Replacing side chains in a minibinder for allantoicase

The target is allantoicase from Pseudomonadota.

Target sequence: MAQPGEIAKIEVDTAHFKGNYPDRCSIQAAYVTGGTEQSLITQSMFWPVLLPEQKLAMDKQFHFEEPVQKLGAITHIRFNIIPDGGVSRLRLWGRLSDRKA

Starting binder: DEEVEFADGRMRFRAKAGSDFEIELRILPNGFEFEDDDDDDVVEFRLPDRRIRLRLRALDDDDDDEVEVPLRVIYRSKNNGTIILRIEFEAADQ

Computed backbone of the complex, before any changes:
């Protein structure tokens, strides 16, 4: 059985944002086939959590491995910045699977 | 007023099934320019107050088996700070 990519490790980086960084962030993810762009945006609010809310700080790199949820294969992520603010980089590390959900 | 932006891209992605990969999303304030942003392995999206660069790369350096991977980014405007990224790894065999 082939699966698409799985995410295991995440980095969030607030470098360059000292007074305008987000209080927290979270990431949700799902395996989705089909749908319009509008329907995906609405659905994404209810996708399973990949990275629970994490408190951020200014001008810093955050590496997450333990809190990353084991969702299996996914095709979409939703990155949430709470309540607003800037991050300079998001990195996700994973493993490719064969095709097929 | 919110906008939804959609962009398709394709990357050469040199990996076999089971390989580790990295997705890198760089988010730049307006007014800053990358020195060289015509790299074929990077997709850039322009937003009202920032730019987003997306790169997908394999971490396994054994380059004998390349898989072409379509990418799609769905961006929702900044009114609640959400970026949706669609990565269609399984479509590379089409």
């Amino acid at each position: 059985m082939a699966q698409p990519g799985e995410i295991a490790k995440i980095e969030v980086d607030t470098a360059h944002f000292k007074g305008n960084y987000p209080d927290r962030c979270s990431i949700q993810a799902a395996y989705v086939t089909g749908g319009t762009e509008q329907s995906l945006i609405t659905q994404s609010m209810f996708w399973p959590v990949l990275l629970p809310e994490q408190k951020l700080a200014m001008d810093k790199q955050f590496h997450f491995e333990e809190p990353v949820q084991k969702l299996g294969a996914i095709t979409h992520i939703r990155f949430n910045i709470i309540p607003d603010g800037g991050v300079s980089r998001l990195r996700l590390w994973g493993r490719l699977s064969d095709r097929k959900a | 007023d919110e906008e939804v932006e959609f962009a398709d891209g394709r990357m050469r992605f040199r990996a076999k099934a089971g390989s580790d990969f990295e997705i890198e999303l760089r988010i730049l304030p307006n007014g800053f320019e990358f020195e060289d942003d015509d790299d074929d392995d990077v997709v850039e999206f322009r937003l009202p107050d920032r730019r987003i660069r997306l790169r997908l790369r394999a971490l396994d350096d054994d380059d004998d088996d390349e898989v072409e991977v379509p990418l799609r980014v769905i961006y929702r405007s900044k009114n609640n700070g959400t970026i949706i990224l669609r990565i269609e790894f399984e479509a590379a065999d089409q």

Nothing here is measured in an assay: all structures and effects on binding are a model's predictions.

We begin with A17M + E22Y + I83W in the binder. Ala17 rests on the target's Asp98, Glu22 forms a salt bridge with its Arg91, and Ile83 lies against its Phe79. Predicted binding is greatly reduced. No reliable pose emerges, so we can only suspect crowding or the removed charge. The starting design remains our baseline.

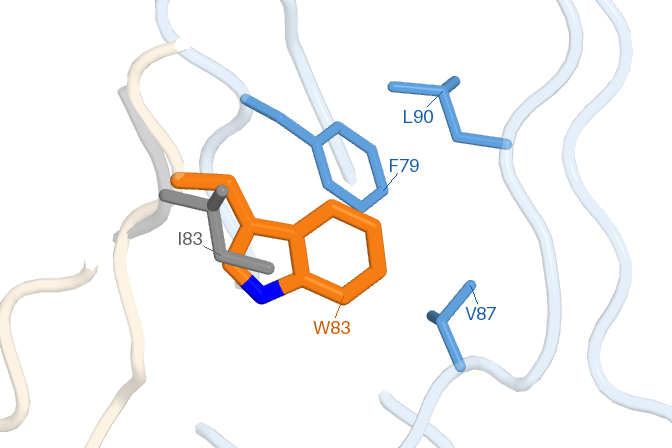
I83W near target Phe79, Val87 and Leu90, with the old side chain gray, the new one orange and the target blue. The close-ups each come from a single predicted structure, whose polar contacts are dashed; only those that persist from model to model count as bonds in the text.

Next comes D20S + I74T + L85A. Asp20 pairs with the target's Arg95, Ile74 covers its helix at Glu37, Leu40 and Ile41, and Leu85 meets its Ile77. This is a poorer predicted binder. Ser20 hydrogen-bonds to that arginine and Ala85 keeps its partner, but Thr74 reaches only target Ile41. Smaller side chains probably bury less hydrophobic surface.

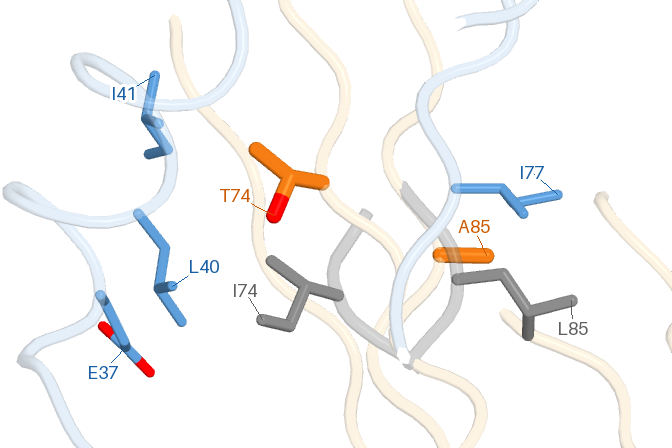
L85A and I74T beside target Glu37, Leu40, Ile41 and Ile77.

E22Q + I74L + L85Y revisits the salt bridge to target Arg91 and those same hydrophobic contacts. The variant is predicted to bind more weakly. The bridge disappears, Leu74 only grazes the helix, and Tyr85 shifts its backbone pairing from target Ile77 to Phe79. The bulky ring may push the binder's strand out of register.

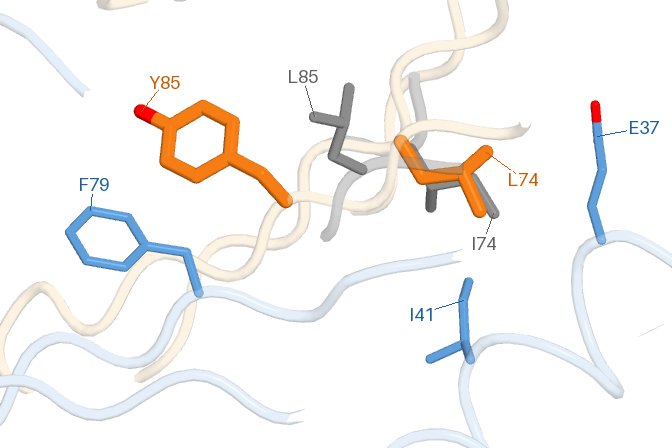
L85Y and I74L near target Glu37, Ile41 and Phe79, with the old binder laid onto the new pose.

Now take F6Y + F21L + F89E. Phe6 touches the target's Glu37, Phe21 nestles among its Gly5, Ile7, Gly94, Arg95 and Leu96, and Phe89 also leans on Leu96. Predicted binding is reduced. Leu21 keeps only its backbone bond to target Gly94, while Tyr6 and Glu89 make glancing contact. Lost aromatic packing is a plausible cause.

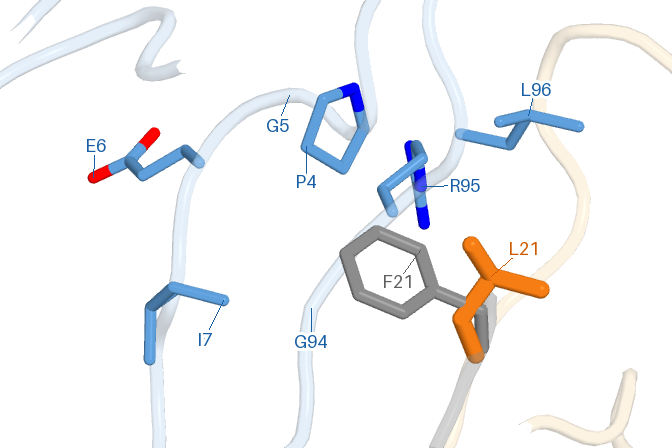
F21L among target Gly5, Ile7, Gly94 and Leu96.

In V4Y + F21T + E24Q, we replace Val4, which touches the target's Ile41, Phe21 in its niche, and Glu24, which bridges to the target's Arg89 and Arg91. This is a much poorer predicted binder, with no dependable pose. Threonine seems too small to stand in for the ring, though the other replacements could matter as much.

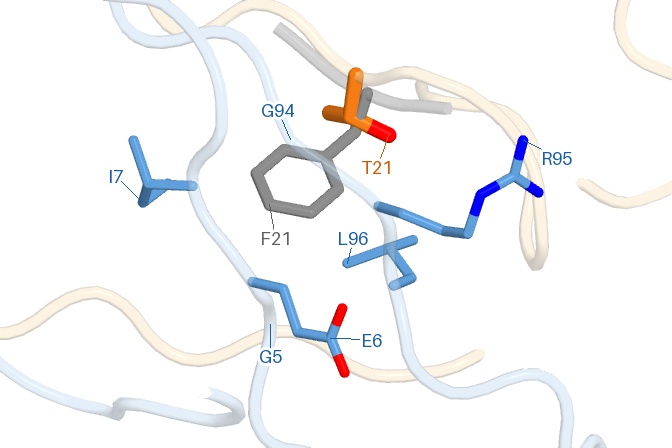
F21T by target Gly5, Ile7, Gly94 and Leu96.

Our next step is D20R + R26K + T82V. Asp20 pairs with the target's Arg95, Arg26 lies along its Arg89, and Thr82 along its Arg78. The variant is predicted to bind more tightly and becomes the baseline. Arg20 packs against target Arg95 despite their like charges, and the binder's Gly18 gains a hydrogen bond to that residue. Lys26 and Val82 keep their partners. Valine may suit the strand and the nonpolar stem of an arginine, but no replacement is tested alone.

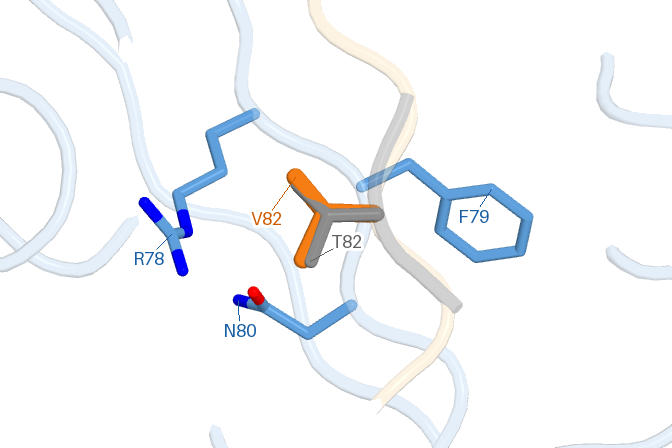
T82V beside target Arg78, Phe79 and Asn80.

Then comes K26R + R72Y + E88R. Lys26 touches the target's Arg89, Arg72 bridges to its Glu37, and Glu88 contacts its Ala2. Predicted binding is essentially unchanged, so the baseline stays. Tyr72 trades the bridge for contacts with target Leu40 and His76, and Arg88 adds target Thr75. Gains and losses may cancel.

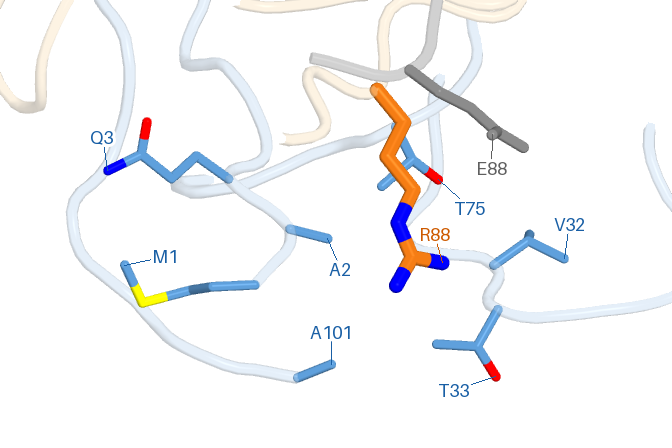
E88R near target Ala2 and Thr75.

With E22R + R50V + V67Y, we alter Glu22, which meets the target's Arg91 and Trp93, and two residues with no lasting target contact. This is a better predicted binder, and we carry it forward. Arg22 stays on the tryptophan, Val50 remains unengaged, and Tyr67 hydrogen-bonds to target Gln3 and packs against Leu96. That new reach may outweigh placing like charges together.

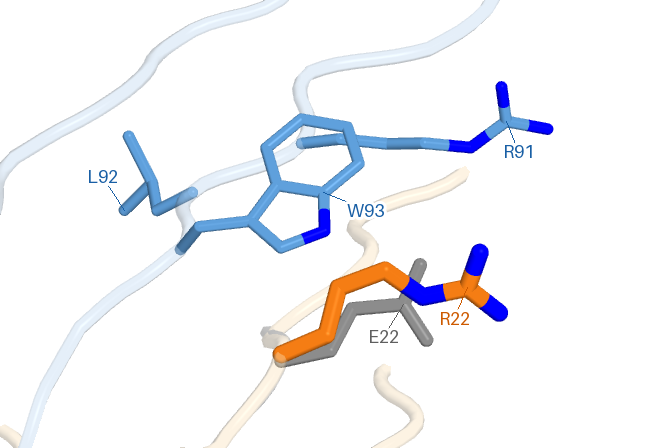
E22R beside target Arg91, Leu92 and Trp93.

Consider I74N + R76Y + F89I. Ile74 covers the target's helix, Arg76 sits near its Arg78, and Phe89 packs against its Gln3 and Leu96. Predicted binding is sharply reduced. Tyr76 finds target Ile41, but Asn74 leaves the helix and Ile89 loses the packing on Gln3. A polar amide probably makes a poor cover for the hydrophobic helix face.

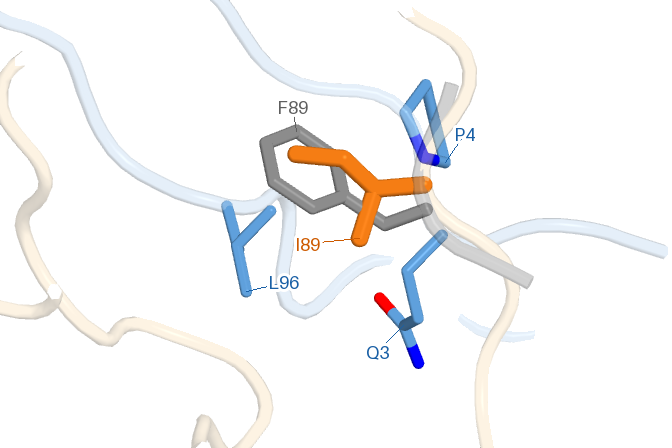
F89I near target Gln3, Pro4 and Leu96.

In A17G + D36E + I87M, only Ile87 has a steady contact, a backbone bond to the target's Thr75. Predicted binding is about the same, and the baseline holds. Met87 keeps that bond, Gly17 merely brushes the target and Glu36 stays clear. Backbone pairing presumably tolerates this side-chain swap.

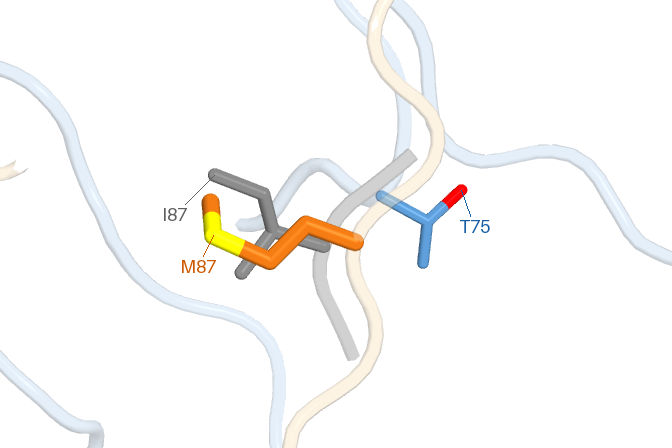
I87M beside target Thr75.

We turn to G18W + F21Y + R22Q. Gly18 hydrogen-bonds to the target's Arg95, Phe21 fills its niche, and Arg22 lies on the target's Trp93. The variant is predicted to bind far more weakly, and no trustworthy pose results. Tryptophan may not fit where glycine approaches so closely, but we cannot separate the effects.

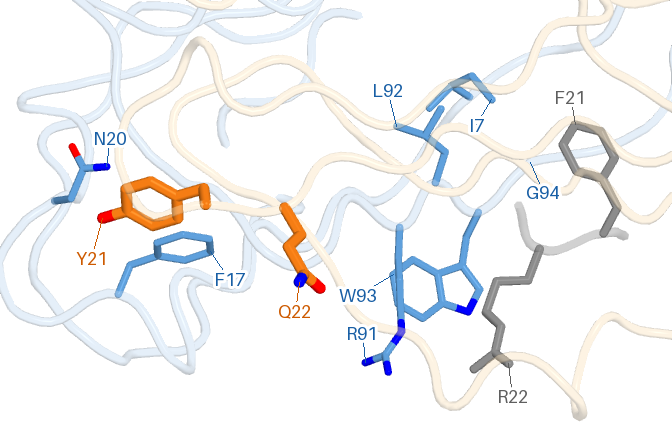
F21Y and R22Q near target Ile7, Arg91, Trp93 and Gly94, with the variant laid onto the earlier design's pose.

Next is G81L + I84H + R86Y. Gly81 makes backbone bonds to the target's Ile81 and Pro83, Ile84 contacts its Leu40, Ile41, Trp47 and Arg78, and Arg86 touches its His76. We get a poorer predicted binder. Leu81 now pairs with target Phe79, His84 with His76, and Tyr86 lies by Ala2 and Thr75. The strand appears to slip, giving up Ile84's hydrophobic seat.

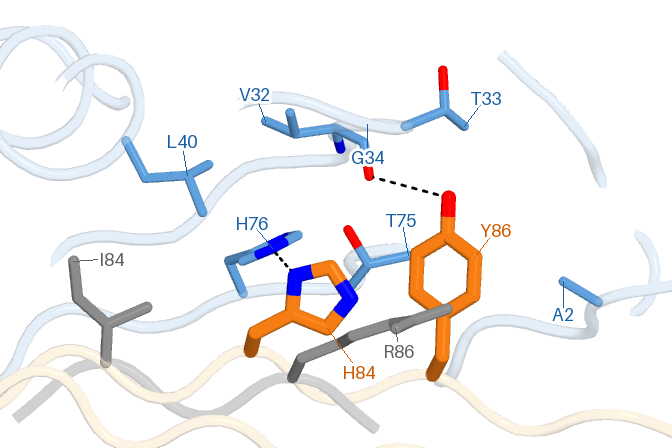
I84H and R86Y near target Ala2, Thr75 and His76, with the old binder laid onto the new pose.

F21Y + D41N + E90K replaces Phe21 in its niche, the unengaged Asp41, and Glu90, which touches the target's Ala2. Predicted binding is improved, giving a new baseline. Tyr21 keeps most of the ring's contacts, though not target Ile7, while Asn41 stays clear and Lys90 skims the target's N-terminus. These contacts do not explain the gain. They do suggest that tyrosine alone did not cause the earlier loss.

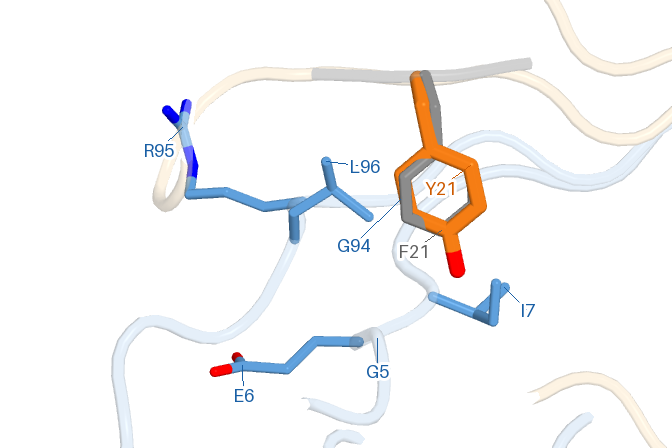
F21Y among target Gly5, Ile7, Gly94 and Leu96.

Now we try D1G + K26E + E88I. Asp1 has no steady partner, Lys26 touches the target's Arg89, and Glu88 its Thr75. Predicted binding is essentially unchanged, and none is kept. The binder's Glu26 and Glu24 both bridge to target Arg89, and Ile88 adds target Ala2. Such charge pairs may gain little over contact with water.

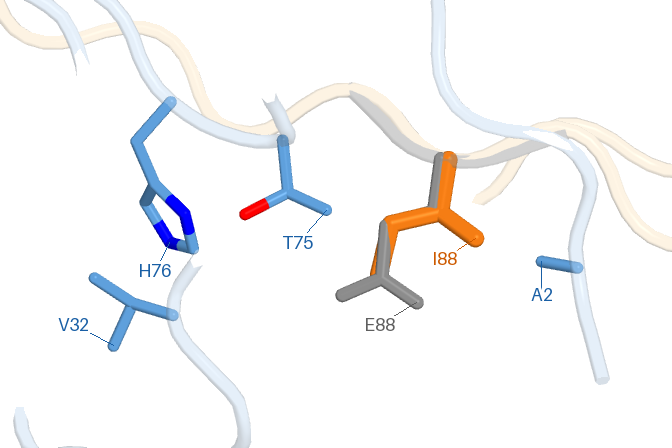
E88I near target Ala2, Val32, Thr75 and His76.

In Y21F + K26E + A91P, Tyr21 starts in the niche, Lys26 on the target's Arg89, and Ala91 just beside its Met1. The variant is a comparable predicted binder, so the baseline stands. Phe21 regains target Ile7, Pro91 hardly engages, and the bridges to Arg89 form again without evident benefit.

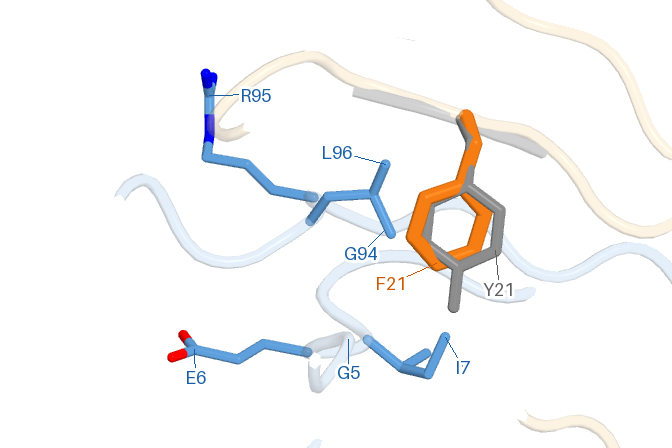
Y21F among target Gly5, Ile7, Gly94 and Leu96.

Y21F + D36P + D63A combines the same ring replacement with changes at two loop residues lacking steady target contact. Predicted binding stays level, and we keep the baseline. Phe21 still packs against target Gly94, Arg95 and Leu96, and the loop residues remain unengaged. The hydroxyl seems dispensable.

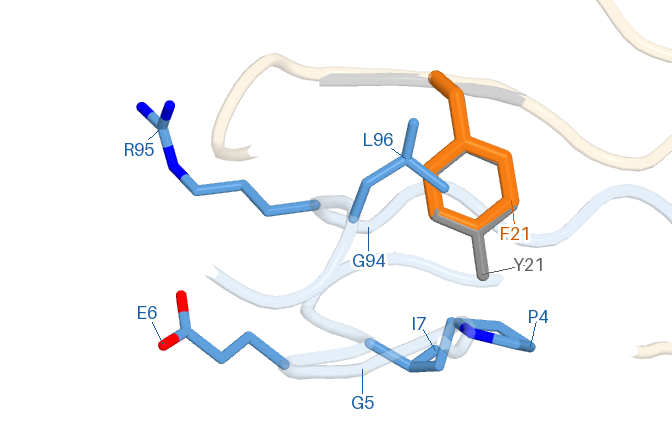
Y21F near target Pro4, Gly94, Arg95 and Leu96.

We come to F13M + Y21F + I83M. Phe13 grazes the target's Leu96, Tyr21 occupies the niche, and Ile83 packs against the target's Phe79 and Ile81. Predicted binding is greatly reduced. Met13 reaches target Leu96, but Met83 loses Ile81, and the binder's Ile23 and Ile74 lose packing on target Leu92 and Ile41. Since Y21F was tolerated before, suspicion falls on the flexible methionines.

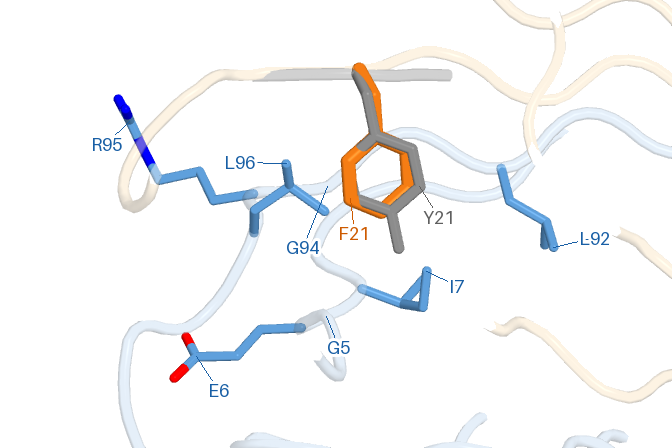
Y21F beside target Ile7, Leu92, Gly94 and Leu96.

The best design therefore carries D20R + R26K + T82V, E22R + R50V + V67Y and F21Y + D41N + E90K. It is a far better predicted binder than the start, with a confidently modelled interface.

Final binder: DEEVEFADGRMRFRAKAGSRYRIELKILPNGFEFEDDDDDNVVEFRLPDVRIRLRLRALDDDDDDEYEVPLRVIYRSKNNGVIILRIEFKAADQ

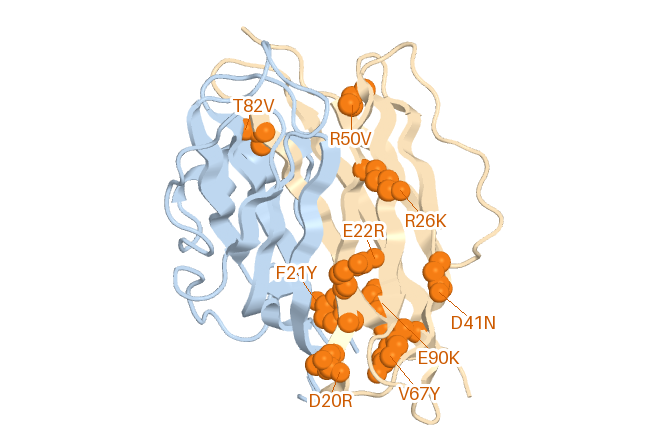
The final complex, with the target pale blue, the binder pale orange and side chains that differ from the start as orange spheres.

What does this target want? The predictions favor two binder strands pairing backbone to backbone with it: residues 18 to 27 along target Ser88 to Leu96, and residues 81 to 87 along target Thr75 to Pro83. On the binder, they favor phenylalanine or tyrosine at 21, isoleucine at 74, 83 and 84, leucine at 85, and Phe89 and Tyr67 against target Leu96. Valine at 82 and arginines at 20 and 22 accompany the gains, although every step changes several residues together.

Added salt bridges at binder position 26 bring no clear predicted benefit. The variants to avoid shrink the ring at 21, make 74 or 84 polar, put bulky side chains on Gly18 or Gly81, or disturb the fit and register at 83 and 85.